The starting design was an 81-residue helical minibinder set against the beta subunit of a ring-hydroxylating dioxygenase from Gammaproteobacteria. All structures and binding outcomes here were estimated by computation, and none was measured.

Target sequence: MNNISNAEVNGLRPEIENFLYREARMMDKHQFDDWEAMWSDKGVYWVPCAHDSDPMTEVSIIYANRAGIATRLGRMRSKAMYVQDPRSICSRIVGNIEVYPGEDGGVTTYSTFNITEFKRRGHLTHQTTWSGHSEHKLSRHGDQWLMDYKKVTLLNSDGEIPALGFLV

Starting binder sequence: SLEKYLVEVEDQFGELFVNALERALEKIKELKEKTGKPVSEKEVKKILERAFENVKKKKGIKEEDEKKLLEIAMEAVKEIQ

The predicted pose of the binder on its target:
Amino acid sequence: MNNISNAEVNGLRPEIENFLYREARMMDKHQFDDWEAMWSDKGVYWVPCAHDSDPMTEVSIIYANRAGIATRLGRMRSKAMYVQDPRSICSRIVGNIEVYPGEDGGVTTYSTFNITEFKRRGHLTHQTTWSGHSEHKLSRHGDQWLMDYKKVTLLNSDGEIPALGFLV
Amino acid sequence: SLEKYLVEVEDQFGELFVNALERALEKIKELKEKTGKPVSEKEVKKILERAFENVKKKKGIKEEDEKKLLEIAMEAVKEIQ
């Protein structure tokens, strides 16, 4: 186990921030292939229904290993063939970024996001705000960082179960 | 195609049910890979019913909708076997 030092984390902060901003752009633009490529083979993607829930015993909005991520993205790519409404237009801000040493030479990050979503259903238009917190665990693979883990906690996760037509 | 059925489940029953189906499909793929044989229809039905049970407890589902959900899910499983 080769954990990086606090001094090393401070030096990595700009490139970790760029990773998170790039991910945000891929998600906003529905760049499913590029976003999928940001995941490591051991990726785990988790969007719980409740704060501090257990994904093994409690329902999650999303809980997927790497193969499950591929299946979900296949579904999201296919929706243009089966759903008439256009994809949402999204703009998100990612901030309050904290970067800490992780396991095996990686890092753990915490961040806050705010997403403005505009969608059209028939002749109706709707603009919605989605907010929450993200936790990423990143590992270095050659010259790039990949996601080993992403947890997204939406502010309203205990209320209505959102229909996520975009990446979070 | 598999994606057709997944989109249909999401559209008719919501995100929690399609996520449960996707998790069940992964389990079925793993079992098929380990045994080298398709998982029997009886065992597939058990896996699907268990996968949907926790979602049913949280959200509920009408009996007629549950029958539809299971029918679509069985078709989705045929796509991976």
């Amino acid at each position: 186990m080769n954990n990086i030092s606090n001094a090393e984390v401070n030096g990595l902060r700009p490139e970790i921030e760029n990773f998170l901003y790039r991910e945000a752009r891929m998600m906003d633009k529905h760049q499913f292939d590029d976003w999928e490529a940001m995941w490591s083979d051991k990726g785990v993607y988790w969007v719980p229904c409740a704060h501090d829930s257990d994904p093994m015993t409690e329902v999650s909005i999303i809980y997927a290993n790497r193969a499950g991520i591929a299946t979900r993205l296949g579904r999201m790519r296919s929706k243009a063939m089966y759903v008439q409404d256009p994809r949402s237009i999204c703009s998100r801000i990612v901030g309050n970024i904290e970067v800490y040493p992780g396991e095996d030479g990686g890092v753990t990050t915490y961040s806050t996001f705010n997403i403005t979503e505009f969608k059209r259903r028939g002749h109706l238009t709707h603009q919605t705000t989605w907010s929450g917190h993200s936790e990423h665990k990143l590992s270095r693979h050659g010259d790039q960082w990949l996601m080993d883990y992403k947890k997204v906690t939406l502010l309203n996760s205990d209320g209505e179960i959102p229909a996520l037509g975009f990446l979070v | 195609s598999l994606e057709k059925y997944l989109v249909e489940v999401e559209d008719q029953f919501g995100e929690l049910f399609v996520n449960a189906l996707e998790r069940a499909l992964e389990k079925i793929k793993e079992l098929k890979e380990k045994t080298g044989k398709p998982v029997s229809e009886k065992e597939v039905k058990k896996i699907l019913e268990r996968a949907f049970e926790n979602v049913k407890k949280k959200k509920g589902i009408k009996e007629e909708d549950e029958k539809k959900l299971l029918e679509i899910a069985m078709e989705a499983v045929k796509e991976i076997q």

The binder's first helix lay along the target from G74 to Y82, with binder E10 forming salt bridges to target R75 and K79. On the second helix, E15 and E22 paired with target R72 and R75, while L16, N19 and R23 covered the target's V59 to Y63 stretch. From the third helix, V55 and K58 closed around target V59.

The first candidate combined D11->E, L16->I and E71->K, and their predicted effect on binding was to leave it about as it was. Binder E11 reached target K79 and V83, while I16 kept target C49 and V59 but lost I61. Binder position 71 made no lasting contact either way. Gains and losses may have cancelled, and the start remained the working design.

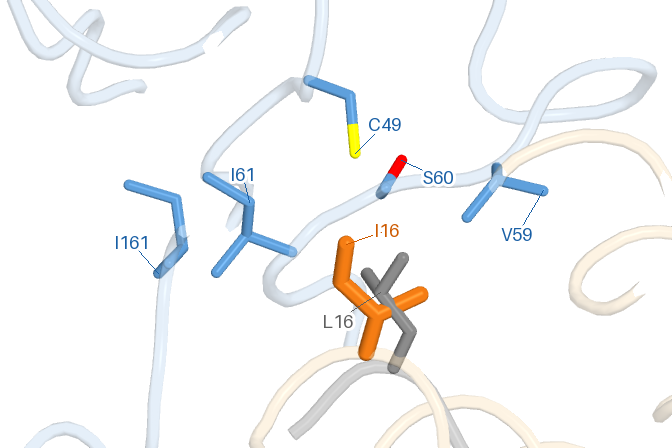
Binder edit L16->I, with the old side chain gray, the new one orange, and target residues including C49, V59 and I61 blue. Here and below, any dashes link polar atoms that lie close in one sampled model; a bond that most other predictions lack is treated as absent in the text.

Following E15->D and R23->M, the binder was predicted to hold the target far less tightly. No reliable placement emerged. Aspartate may have been too short for E15's salt bridge to target R72, and methionine lacks the polar group that probably bonded R23 to the backbone of target P55.

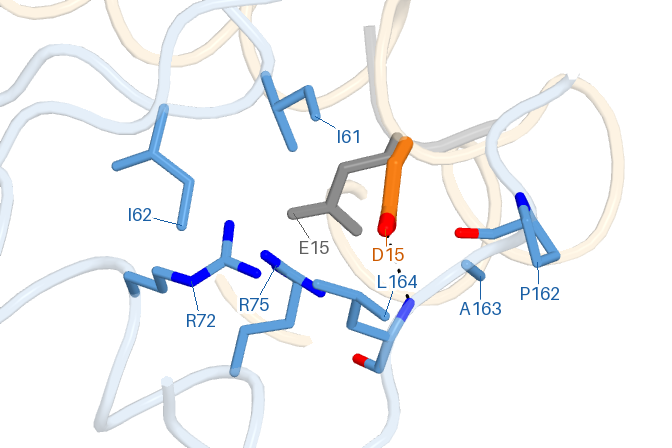
Binder edit E15->D near target I61, R72, R75 and L164.

Computed binding with E3->Y, V7->I and L16->V improved greatly. Binder Y3 kept the glutamate's contacts with target G74 and S78 and added T71 and R75, plausibly because a flat ring can lie over the opening a glycine leaves on a helix. The larger I7 added target S78, while V16 gave up C49 but held V59 and I61. Binder N19 also gained a hydrogen bond to the backbone of target S60. The credit could not be divided, and all three edits entered the working design.

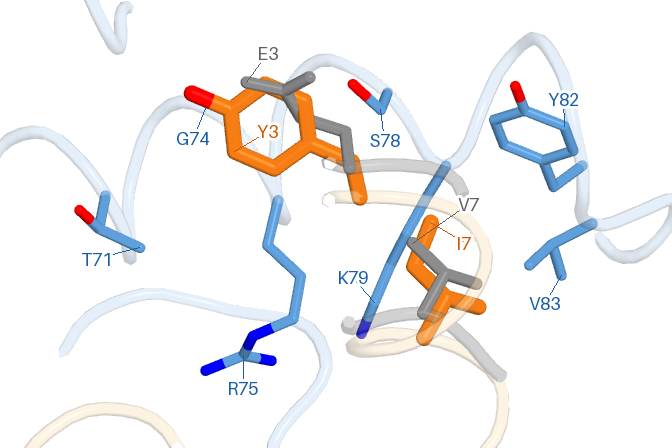
Binder edits V7->I and E3->Y beside target T71, G74, R75, S78 and Y82.

The mutant carrying E15->R, E22->P and E26->D was expected to bind far less avidly than the working design. It found no dependable pose. Binder E15 and E22 had both paired with target R72, so the likely problems were a positive charge facing arginine and a proline disturbing the second helix. E26 had only rested against target A67.

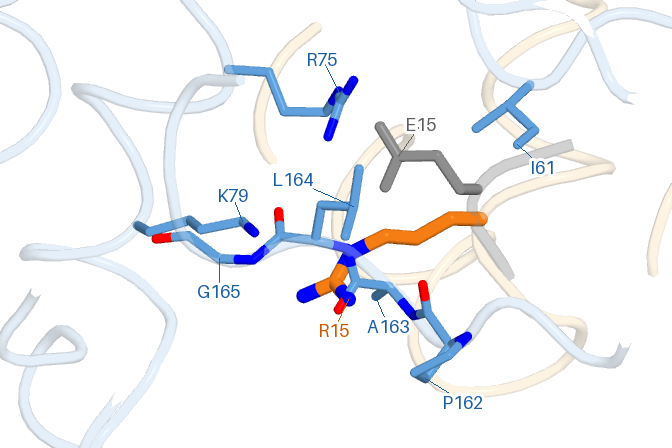
Binder edit E15->R, laid onto the earlier design's pose, near target I61, R75 and L164.

The S1->Y, Y3->Q and E10->V variant lost predicted affinity. Binder Y1 found no steady partner, and Q3 kept target G74 and R75 but lost T71 and S78. V10 still touched target A163 but could form no salt bridges. Thinner coverage of the target helix was one possible cause.

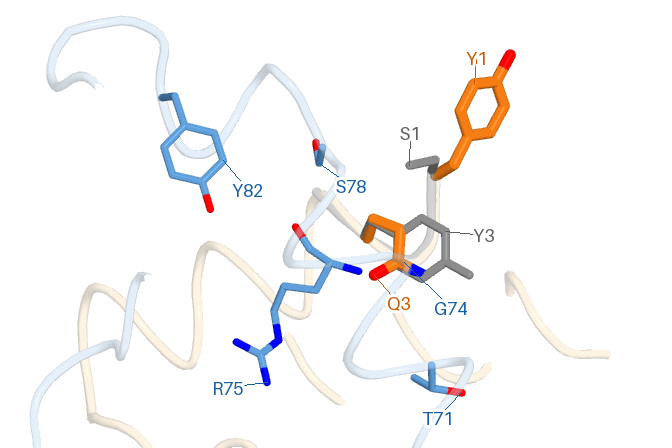
Binder edits Y3->Q and S1->Y with target G74, R75 and Y82.

What I7->E, V16->W and N54->Q did to modelled binding was weaken it sharply. The complex could not be placed with confidence. Glutamate put a charge where I7 had packed against target Y82 and its neighbours, and tryptophan was probably too bulky for V16's spot on target V59 and I61. Binder N54 had only grazed the target.

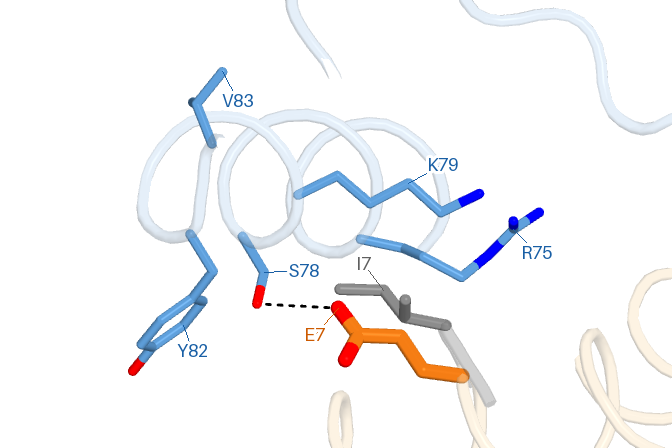
Binder edit I7->E among target R75, S78, K79 and Y82.

Following Y3->L and E10->Y, the binder was expected to bind much less tightly. Of the old ring's partners, L3 retained only target R75. Binder Y10 traded salt bridges for packing on target M81 and a hydrogen bond to the L164 backbone. Binder K4, L6 and I7 each lost a contact, suggesting that the first helix had shifted.

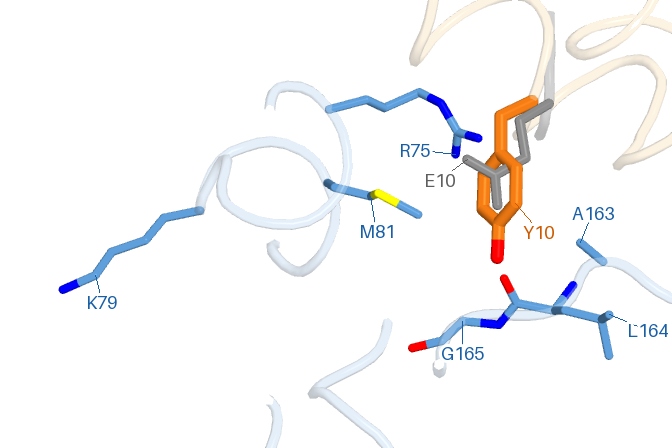
Binder edit E10->Y near target M81, A163 and L164.

Predicted binding with Y3->W and V16->A worsened. Tryptophan reached the same target residues as tyrosine, but A16 hardly reached target V59 and I61, and binder N19 lost its bond to target S60. That pointed to an underfilled hydrophobic patch, without clearing the tryptophan.

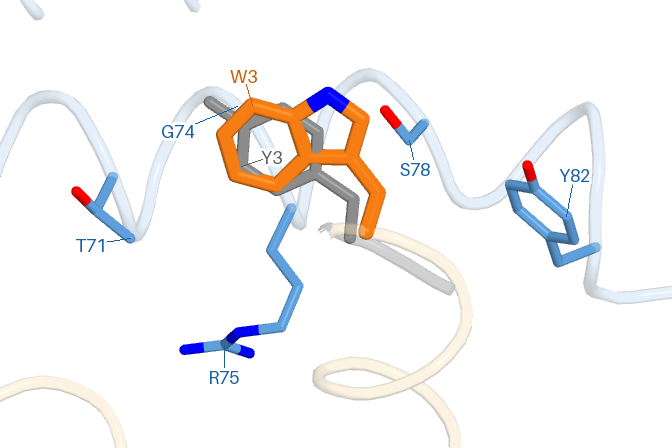
Binder edit Y3->W over target T71, G74, R75 and S78.

The E26->L and K58->F mutant was predicted to bind more avidly than the working design. The partners stayed the same: target A67 for L26, and target C49 and V59 for F58. Nonpolar side chains presumably suited those surfaces better than charged ones had, even though binder K59 lost a hydrogen bond to the backbone of target G159. Both edits were carried forward.

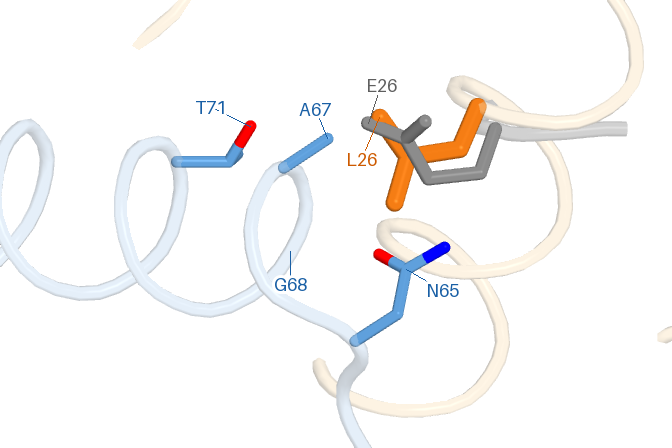
Binder edit E26->L beside target N65, A67 and G68.

The Y3->E and F58->N variant lost a great deal of computed affinity. Its position on the target became uncertain. Both edits exchanged a ring for a smaller polar group, probably loosening the hold around target G74 and on target C49 and V59 at once.

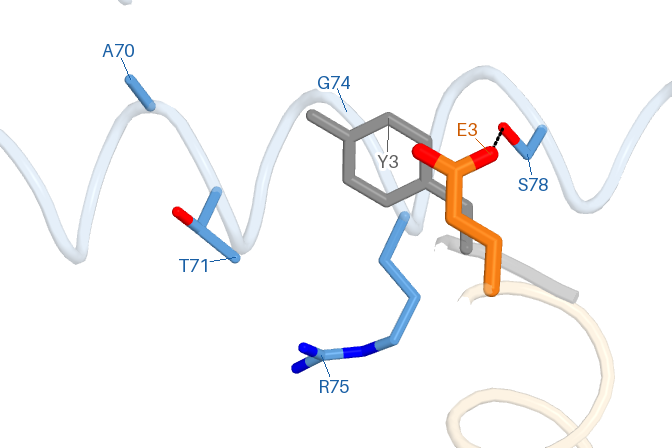
Binder edit Y3->E with target T71, G74, R75 and S78.

The modelled effect of R23->L, L26->Y and F58->K was to weaken binding greatly. Binder L23 lost the arginine's hydrogen bond to target P55 and only brushed Y63, while K58 put a charge back on target C49 and V59. Hydrogen bonds gained from binder Y26 to target N65 and from binder K59 to target G159 apparently did not compensate.

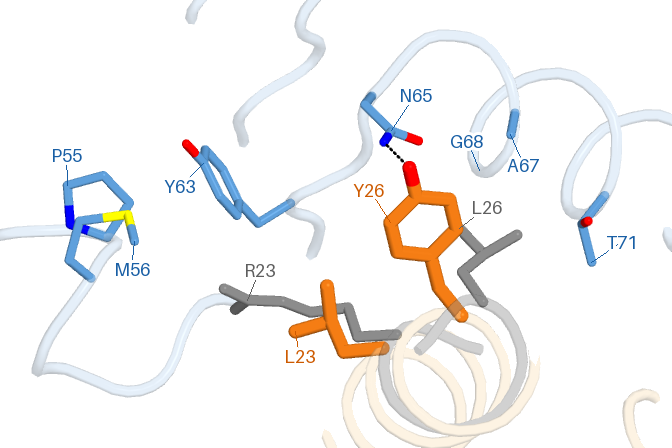
Binder edits L26->Y and R23->L near target P55, Y63, N65 and A67.

Following V18->Y and N54->K, the candidate was predicted to bind about as tightly as the working design. Binder Y18 spread from target R75 onto R72, but K54 gave up a hydrogen bond to the backbone of target T57, and binder E22 lost its salt bridge to R75. It looked like an even trade, and the pair was not adopted.

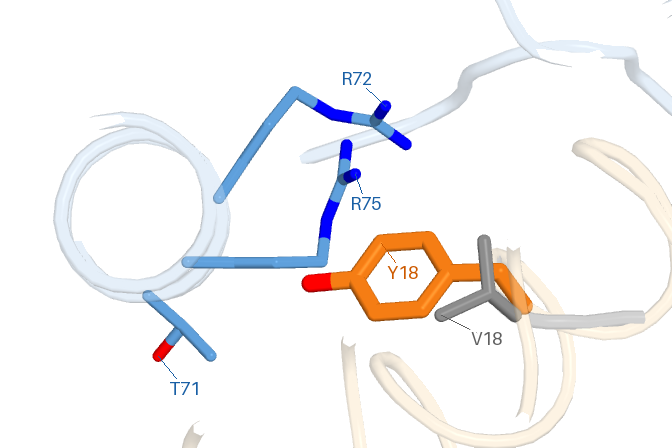
Binder edit V18->Y against target T71, R72 and R75.

Computed binding with Y3->E and V18->I worsened markedly. Binder I18 touched target R75 just as valine had, whereas E3 lost target T71 and G74. The missing ring was therefore the likelier cause.

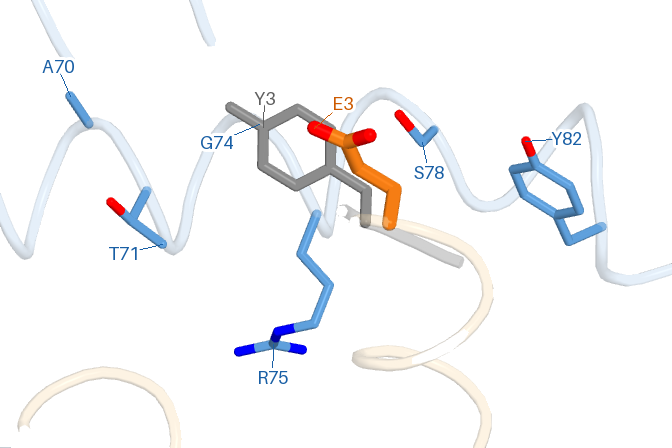
Binder edit Y3->E alongside target G74, R75, S78 and Y82.

The E10->A, V18->Y and N54->K mutant was expected to bind more avidly than the working design. Since the latter two edits had been neutral as a pair, E10->A made the difference in this setting. Alanine surrendered the salt bridges to target R75 and K79, but binder E15 picked up R75 and gained packing and a backbone hydrogen bond with target I161. Y18 again lay against target R72 and R75. Perhaps removing one glutamate let the other settle in better. All three edits joined the working design.

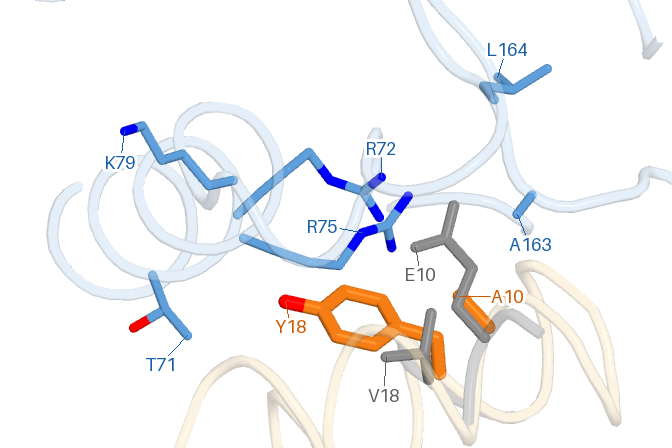
Binder edits E10->A and V18->Y with target R72, R75, K79 and A163.

The Y3->F, Y18->F and R23->E variant suffered a large loss of predicted affinity. No trustworthy pose was available to explain it. The rings near target R75 lost their hydroxyls, and an acid replaced the arginine that had lain on target Y63, so any of the edits could have mattered.

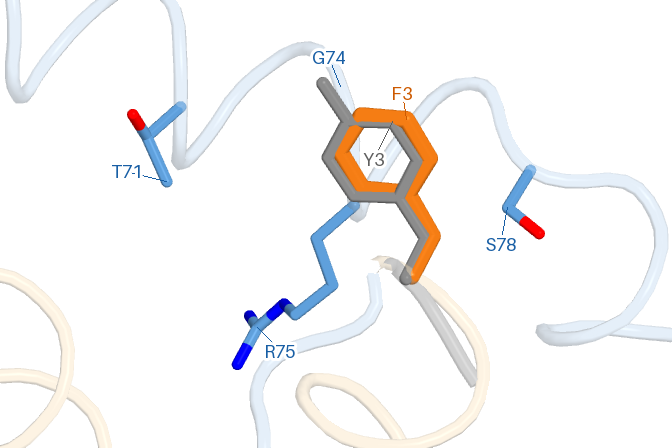
Binder edit Y3->F near target T71, G74 and R75.

What A10->P, V16->E and V77->W did to computed binding was weaken it severely. The binder had no convincing placement. Proline may have distorted the first helix, and glutamate would have pushed a charge onto hydrophobic target V59 and I61. Binder V77 had made no steady target contact.

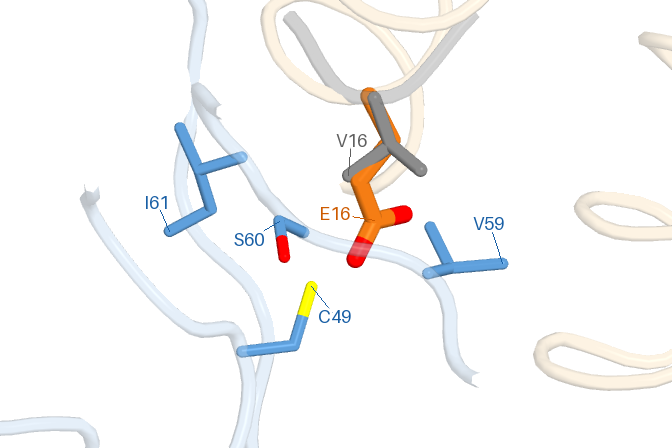
Binder edit V16->E facing target C49, V59 and I61.

Following E15->M, N19->A and E22->Y, the binder was predicted to bind far less tightly. Its docking was unresolved. Methionine could not replace E15's salt bridges to target R72 and R75, and alanine removed the amide that bonded to the backbone of target Y63. Tyrosine may also have crowded target G68 and T71, where E22 had sat.

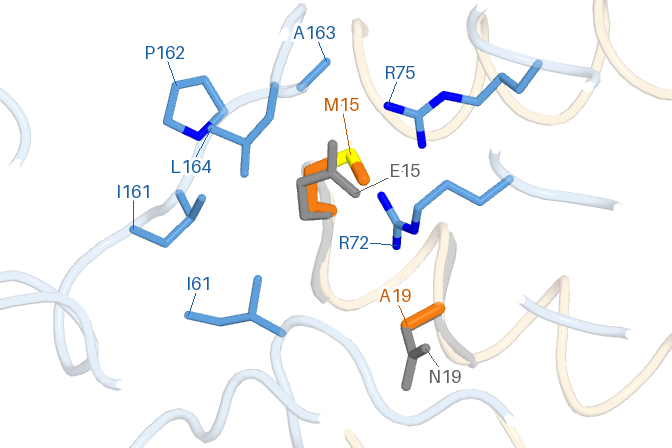
Binder edits E15->M and N19->A, laid onto the earlier design's pose, near target I61, R72, R75 and L164.

The best design overall carried E3->Y, V7->I, E10->A, L16->V, V18->Y, E26->L, N54->K and K58->F. It had a confidently modelled interface and was predicted to bind far better than the start.

Final binder sequence: SLYKYLIEVADQFGEVFYNALERALLKIKELKEKTGKPVSEKEVKKILERAFEKVKKFKGIKEEDEKKLLEIAMEAVKEIQ

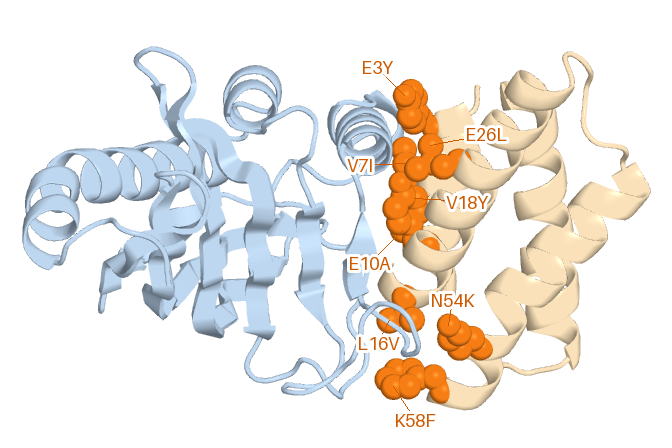
The whole final complex, with the target pale blue, the binder pale orange and side chains that differ from the start as orange spheres.

For this target, the predictions favored a polar centre with nonpolar packing around it. In the centre, binder E15 paired with target R72 and R75 and bonded to the backbone of I161 and L164, while binder N19 and R23 held the target's I61 to Y63 strand. Around that, the favored binder had tyrosine at 3 over target G74 and R75, isoleucine at 7 against target A80 and M81, and a medium aliphatic residue at 16 on target V59 and I61. Leucine at 26 covered target A67, and phenylalanine at 58 covered target C49 and V59. A small alanine at binder position 10 helped alongside Y18 and K54.

The predictions went against candidates with acids at binder positions 3, 7 or 16, a very small or very large residue at 16, prolines in the contacting helices, or any tested replacement of Y3, E15 or R23. Those edits always came with others, so the patterns that recurred are the firmest guide.